Nanobody variants against Immunity protein 50

Target, Immunity protein 50: MNVKVADILDENRVVVQVERNEFIAEWDGDKPERNESYAVEMDIDDELIWKTNICFSSENDNVIIQKDKGIKIVAKLDYNSEDNLATLKVYDSIVLIDIEGIKQDISNEWVEINCDSIRVSNINL

Starting nanobody, numbered sequentially along the chain: EVQLVESGGGLVQPGGSLTLSCAASGFTVSDYLMAWYRQAPGKKRELVAGILNKSSIFYMDSVKGRFTISRDNAKNSVYLQMNSLRAEDTAVYYCATVDFRKSGYRLRQELMLWGQGTLVTVSS

Co-folded model of the target and the binder:
Amino acid sequence: MNVKVADILDENRVVVQVERNEFIAEWDGDKPERNESYAVEMDIDDELIWKTNICFSSENDNVIIQKDKGIKIVAKLDYNSEDNLATLKVYDSIVLIDIEGIKQDISNEWVEINCDSIRVSNINL
Amino acid sequence: EVQLVESGGGLVQPGGSLTLSCAASGFTVSDYLMAWYRQAPGKKRELVAGILNKSSIFYMDSVKGRFTISRDNAKNSVYLQMNSLRAEDTAVYYCATVDFRKSGYRLRQELMLWGQGTLVTVSS
Repeated sequence: MNVKVADILDENRVVVQVERNEFIAEWDGDKPERNESYAVEMDIDDELIWKTNICFSSENDNVIIQKDKGIKIVAKLDYNSEDNLATLKVYDSIVLIDIEGIKQDISNEWVEINCDSIRVSNINL
Repeated sequence: EVQLVESGGGLVQPGGSLTLSCAASGFTVSDYLMAWYRQAPGKKRELVAGILNKSSIFYMDSVKGRFTISRDNAKNSVYLQMNSLRAEDTAVYYCATVDFRKSGYRLRQELMLWGQGTLVTVSS
């Protein structure tokens, strides 16, 4: 996904902008420059537990937004229980995640994630 | 001796079709999550589709229903069938092994994309 580094908070943490929202992320890789845009992979560092911090959402639009505590993500989920493979469709991007305690296949359903830590890594393919 | 080699790109008219191929050597594609990325002119690289096996395939919404990722284990190859092509599909397409370690899924170490990608141009 493409993000803009709106601010640098310390050695490991940045404010990133995606669409019209900002959130604080851990930056993995060479130090970014302020106001520059990067293609990144996004990882959710929190342990995601079905029906605890990830659940179905009635919202039907992508958002990644900083809250007073933590970050809210709304995105479409596909989950295949046979392979334990979960993908989020976030804006124009696909994000791979790991979910504990999910026992049903999910096809293209909106979910809400509430997490404390997101890591972004510059894509270098 | 680990390699990925993309081929099959070219110039095609809107509404046309094209098949991209990704041949792997030095490892077995069926053991890994294999993916296609693309980079359009003036844009950042993006994940397009991925395949772990027949039951675990994913696509970007903008290509779902038009593109099909597949795997031929006998040829140790991954394919991207692109139908109903549009001008916005113009990009360099890259085959890659995706690092997927967080879910307990283990990739073999140090796989990397070989080659320079394959150019797909959709133009009248």

All structures and binding effects described here came from prediction rather than measurement.

The first variant changed the binder's phenylalanine 58 to tyrosine, in CDR2, where the ring lay against target Thr87, Ile94 and Leu96. Predicted binding placed it below the starting design, which remained the template. No reliable pose emerged, but a hydroxyl may have been costly to bury in this largely nonpolar patch.

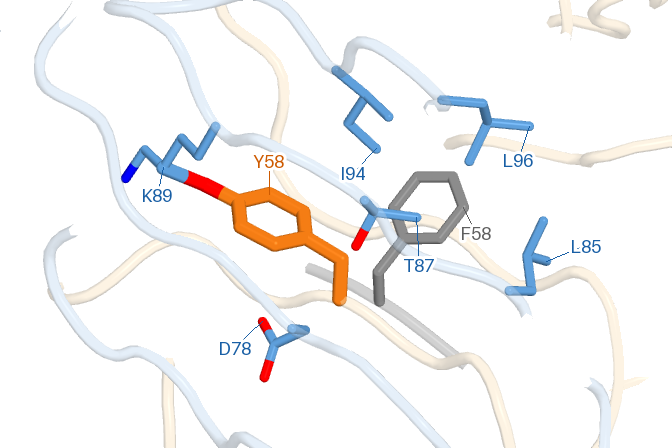
Phenylalanine 58 (gray) to tyrosine (orange), with target Thr87, Ile94, Leu96 and nearby residues in blue. The close-ups each come from a single predicted structure, whose polar contacts are dashed; the discussion ignores those that don't recur across predictions.

Next door in CDR2, tyrosine 59 to tryptophan replaced a residue that only grazed target Lys89 and Ile94. With the template as the baseline, the substitution lowered predicted affinity and was dropped. The modelled pose was uncertain, so poor accommodation of the larger ring was only a possibility.

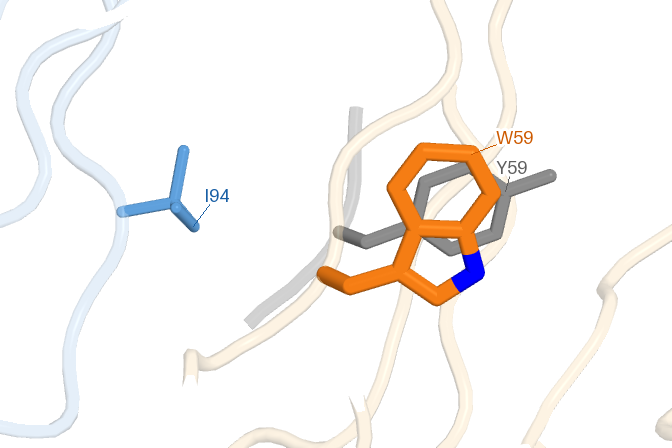
Tyrosine 59 to tryptophan, with target Ile94.

Leucine 52 to tyrosine in CDR2 came with phenylalanine 100 to isoleucine in CDR3. The old side chains touched target Asp83 and Leu96, respectively. The pair was expected to strengthen the complex, and both entered the template. Tyr52 now rested on target Leu85, Ile100 kept the Leu96 contact, and binder Tyr105 and Arg106 gained packing against target Asp46 and Asp43, although some packing elsewhere was lost. A smaller residue at 100 may have let CDR3 settle closer, but neither substitution was tested alone.

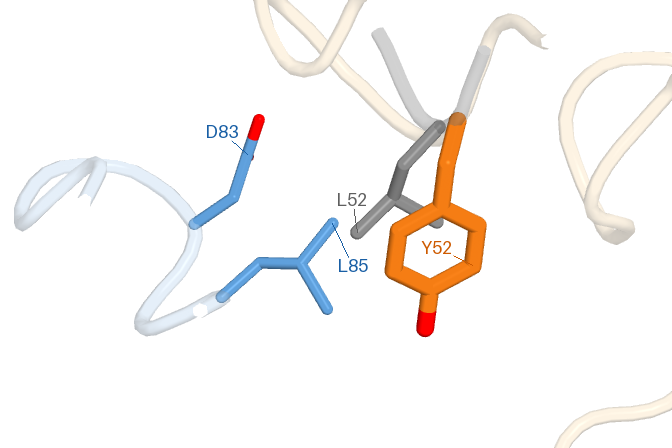
Leucine 52 to tyrosine, with target Asp83 and Leu85.

Serine 56 to asparagine was paired with isoleucine 100 to aspartate. Ser56, in CDR2, hydrogen-bonded to target Asn80 and Asp83, while Ile100 touched target Leu96. In short, the prediction was much worse binding, and the template stood. The complex could not be modelled with confidence. Aspartate put a negative charge beside a leucine on an already acidic surface, a plausible penalty, though asparagine could also have disrupted the serine's bonds.

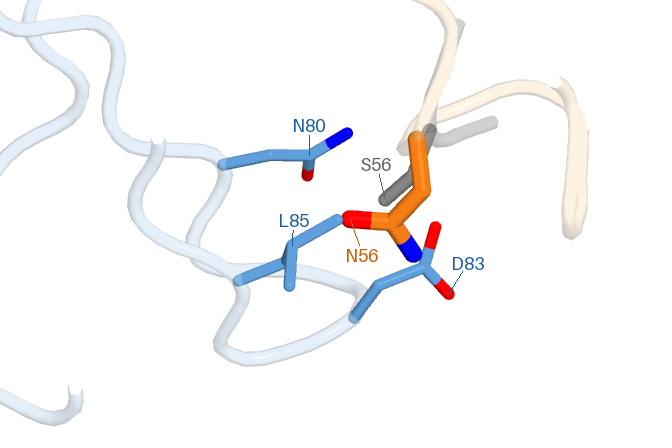
Serine 56 to asparagine, laid onto the template's pose, with target Asn80, Asp83 and Leu85.

Another variant combined serine 55 to arginine with isoleucine 100 to tyrosine. Ser55, in CDR2, hydrogen-bonded to target Asn80, Glu82 and Asp83, and Ile100 sat on target Leu96. When these went into the binder, computed affinity fell, so neither was kept. Arg55 formed a salt bridge with target Glu82 but retained only the backbone hydrogen bond to Asn80. Tyr100 left Leu96 for target Leu85 and the backbone of Asn84, and binder Arg108 lost its salt bridge to target Asp28. The new contacts apparently did not repay those lost.

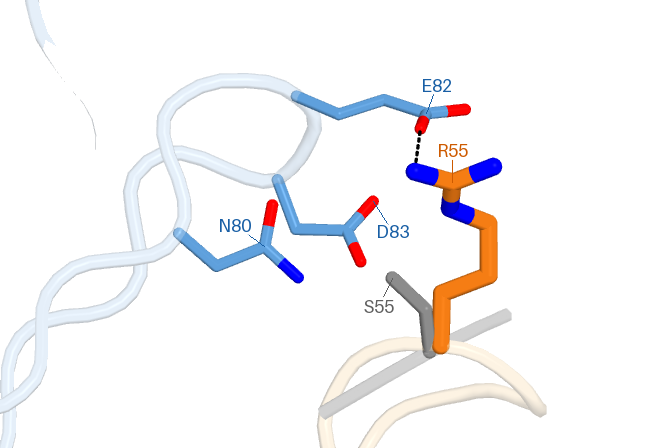
Serine 55 to arginine, with target Asn80, Glu82 and Asp83.

Serine 56 to tyrosine was tried with tyrosine 105 to phenylalanine. The serine bonded to target Asn80 and Asp83, and Tyr105, in CDR3, lay against target Asp46 and Glu47. The pair appeared to impair modelled binding and was set aside. Phe105 kept the same packing partners, whereas Tyr56 turned to target Leu85 and Thr87, and binder Ser55 lost its bonds to target Asn80 and Glu82. Disruption of this polar network was a likely cost, though the missing hydroxyl at 105 could have contributed.

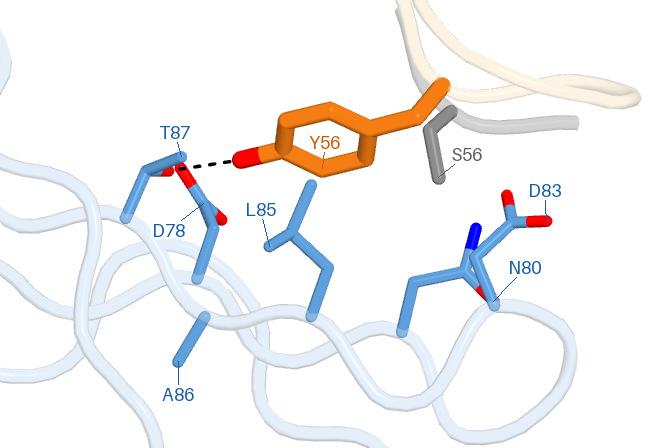
Serine 56 to tyrosine, with target Asn80, Asp83, Leu85 and Thr87.

Serine 56 to tyrosine recurred alongside leucine 107 to aspartate. In the template, Ser56 held target Asn80 and Asp83, and Leu107 in CDR3 covered target Leu96, Ile97 and Asp98. The prediction placed this variant far below the template, which was retained. No dependable pose was obtained. Aspartate probably sacrificed nonpolar packing and repelled target Asp98, but its effect was not isolated.

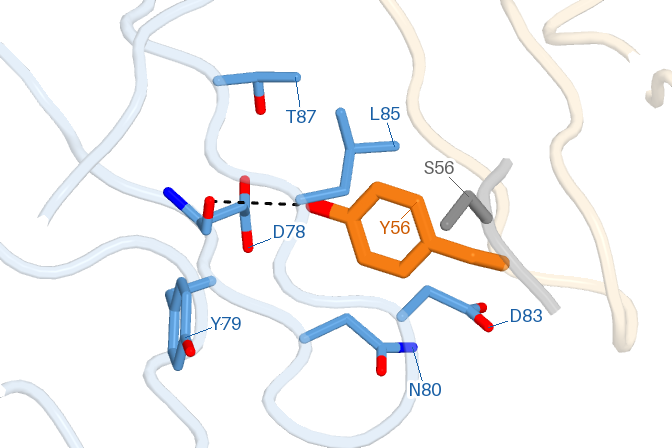
Serine 56 to tyrosine, with target Asp78, Tyr79, Asn80, Asp83, Leu85 and Thr87.

Asparagine 53 to glycine changed a CDR2 residue that touched and hydrogen-bonded to target Asp83. Relative to the template, it raised predicted affinity and was carried forward. Gly53 made little contact with Asp83, but binder Tyr52 now packed against that residue. The contacts alone did not explain the gain; glycine may have allowed a less strained turn.

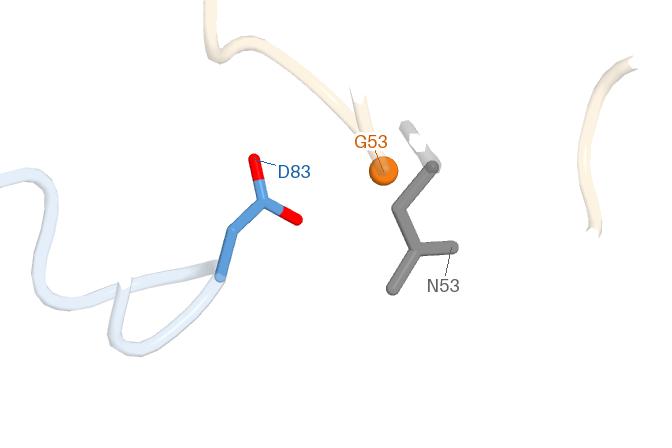
Asparagine 53 to glycine, with target Asp83.

Serine 55 to glycine came with leucine 107 to isoleucine. Ser55 bonded to target Asn80, Glu82 and Asp83, and Leu107 lay over target Leu96, Ile97 and Asp98. Together they were expected to strengthen the complex, and the variant became the template. Gly55 scarcely reached the target, while Ile107 exchanged Asp98 for target Leu85. Binder Tyr52 left Asp83, gaining a hydrogen bond to target Thr87 and packing on Leu96, and binder Phe58 also met Thr87. A better fit on the nonpolar patch may have outweighed the lost polar contacts, including the salt bridge from binder Asp61 to target Lys89. The credit could not be divided between the substitutions.

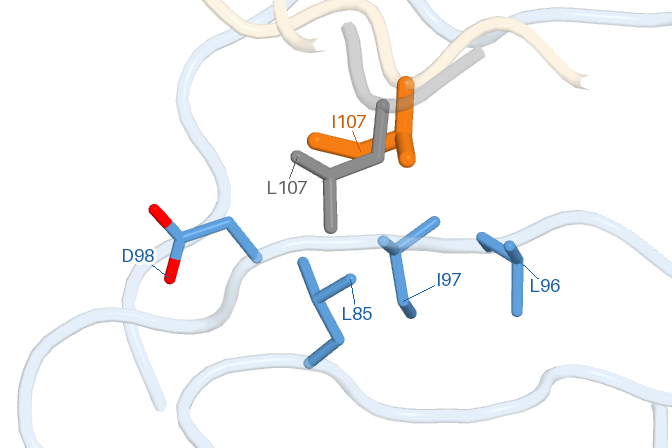
Leucine 107 to isoleucine, with target Leu85, Leu96, Ile97 and Asp98.

Leucine 33 to tyrosine was combined with isoleucine 107 to valine. Leu33, in CDR1, just brushed target Ile94 and Leu96, and Ile107 packed against target Leu85, Leu96 and Ile97. The short version was much weaker predicted binding, and both were discarded. Tyr33 reached Ile94, but Val107 traded Leu85 for target Asp98, and the hydrogen bonds from binder Tyr52 and Tyr105 to target Thr87 and Glu47 disappeared. Either added bulk at 33 or shorter reach at 107 could have shifted the loops.

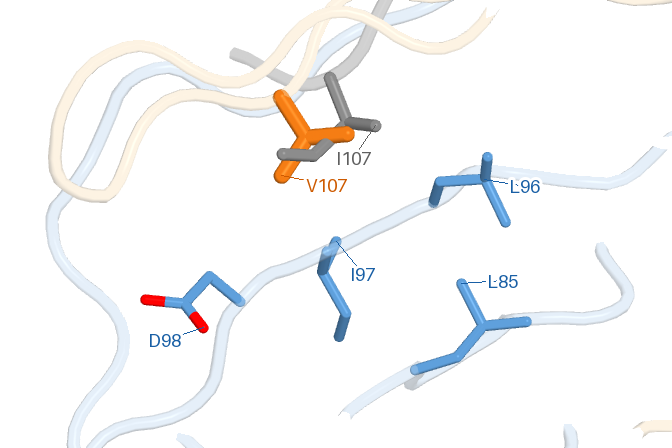
Isoleucine 107 to valine, with target Leu85, Leu96, Ile97 and Asp98.

Tyrosine 105 to threonine replaced a residue that lay along target Asp46 and Glu47 and hydrogen-bonded to the latter. With threonine in the binder, computed affinity fell sharply, so tyrosine stayed. Thr105 kept only the packing on Glu47, and binder Arg106 no longer packed against target Asp43. Threonine was probably too short to span this target loop, despite its hydroxyl.

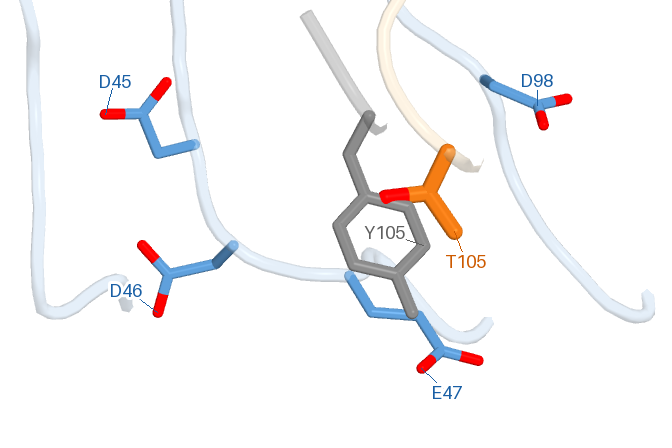
Tyrosine 105 to threonine, with target Asp45, Asp46, Glu47 and Asp98.

Lysine 54 to arginine altered a CDR2 residue that leaned on target Glu82 and bonded through its backbone to target Asp83. It appeared to impair modelled binding severely and was not kept. Arg54 packed against Asp83 but made neither original contact, and binder Tyr105 and Gln109 lost hydrogen bonds to target Glu47 and Glu41. Since the charge was unchanged, the broader guanidinium group may have altered how the binder sat.

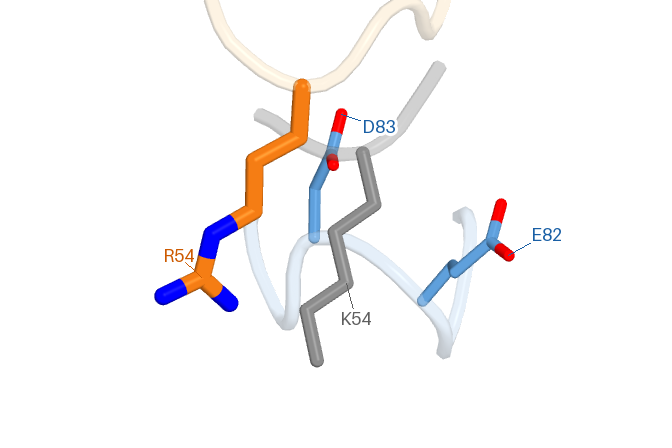
Lysine 54 to arginine, with target Glu82 and Asp83.

Phenylalanine 58 to tyrosine was then paired with isoleucine 107 to arginine. Phe58 touched target Thr87 and Ile94, and Ile107 touched target Leu85, Leu96 and Ile97. Predicted binding put the pair far below the template, which stayed in place. There was no trustworthy pose to interpret, but both substitutions added polarity to the nonpolar patch, and Tyr58 had already fared poorly alone in the starting design.

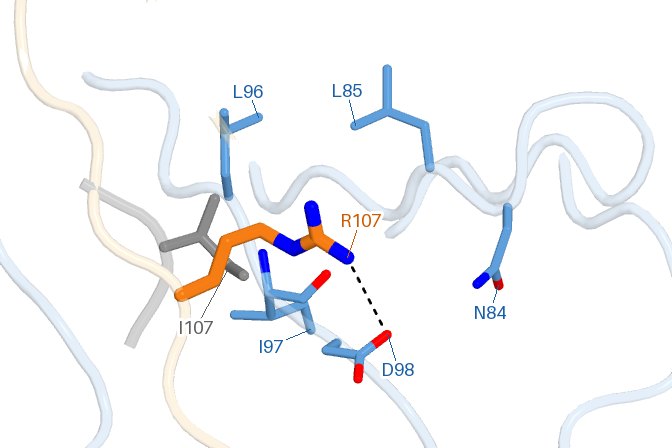
Isoleucine 107 to arginine, with target Asn84, Leu85, Leu96, Ile97 and Asp98.

Isoleucine 100 to leucine accompanied isoleucine 107 to threonine. Both isoleucines contacted target Leu96, and Ile107 also met target Leu85 and Ile97. Against the template, the substitutions greatly lowered predicted affinity and were rejected. The binder could not be placed reliably. The smaller, polar threonine may have covered the patch poorly, although different branching at 100 could also have mattered.

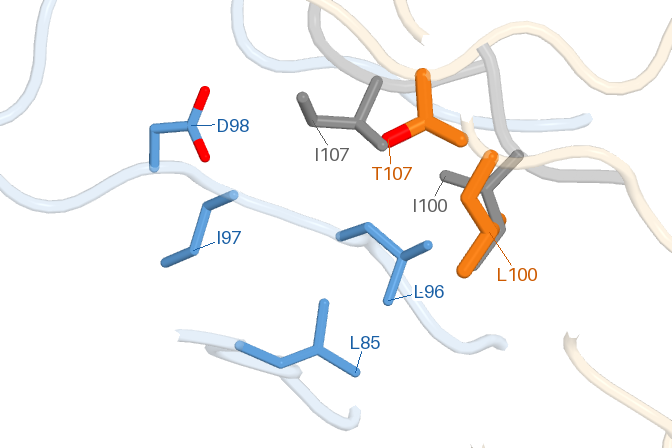
Isoleucine 107 to threonine and isoleucine 100 to leucine, with target Leu85, Leu96, Ile97 and Asp98.

Isoleucine 107 to arginine was also made alone, replacing the side chain on target Leu85, Leu96 and Ile97. It was expected to weaken the complex substantially and was not adopted. Arg107 kept Leu96 and formed a salt bridge with target Asp98, but lost Leu85 and Ile97, while binder Tyr105 lost its bond to target Glu47. A charge pair seemed a poor substitute for nonpolar packing here.

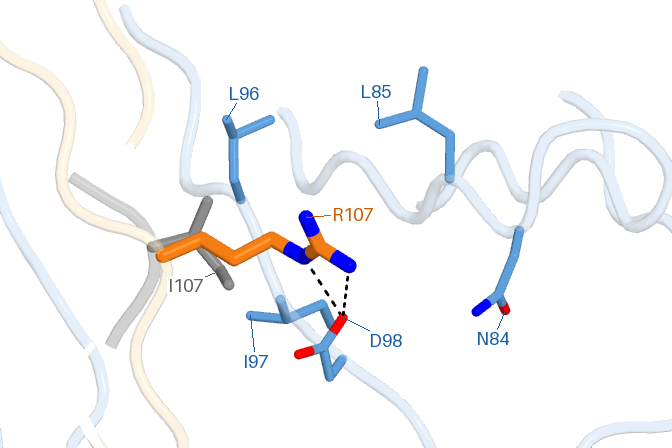
Isoleucine 107 to arginine as a single substitution, with target Leu85, Leu96, Ile97 and Asp98.

The best design overall carried Tyr52, Gly53, Gly55, Ile100 and Ile107, and was predicted to bind far better than the start.

Its sequence: EVQLVESGGGLVQPGGSLTLSCAASGFTVSDYLMAWYRQAPGKKRELVAGIYGKGSIFYMDSVKGRFTISRDNAKNSVYLQMNSLRAEDTAVYYCATVDIRKSGYRIRQELMLWGQGTLVTVSS

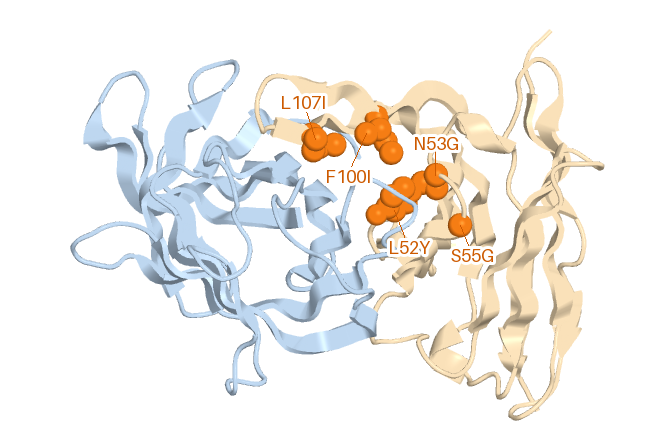
The whole final complex, with the target pale blue, the binder pale orange and the side chains that differ from the start as orange spheres.

The predictions favored a binder that covered the target's strand face around Ile94, Leu96 and Ile97, and the adjoining Leu85, with closely fitted nonpolar side chains: phenylalanine at 58 and isoleucine at 100 and 107, joined by a tyrosine at 52 that also bonded to target Thr87. Around that patch, acidic target residues were met by polar or basic ones. Binder Tyr105 engaged target Asp46 and Glu47, binder Lys102 and Arg106 formed salt bridges to target Asp98 and to Asp28 and Asp43, respectively, and binder Lys54 and Ser56 held target Asp83, with glycines at 53 and 55 in the same turn.

The predictions disfavored tyrosine at binder position 58, tryptophan at 59, arginine at 54 or 107, and threonine at 105. Variants with larger residues at 56, or with other replacements for the isoleucines at 100 and 107, also fared worse, though that evidence came only from paired substitutions.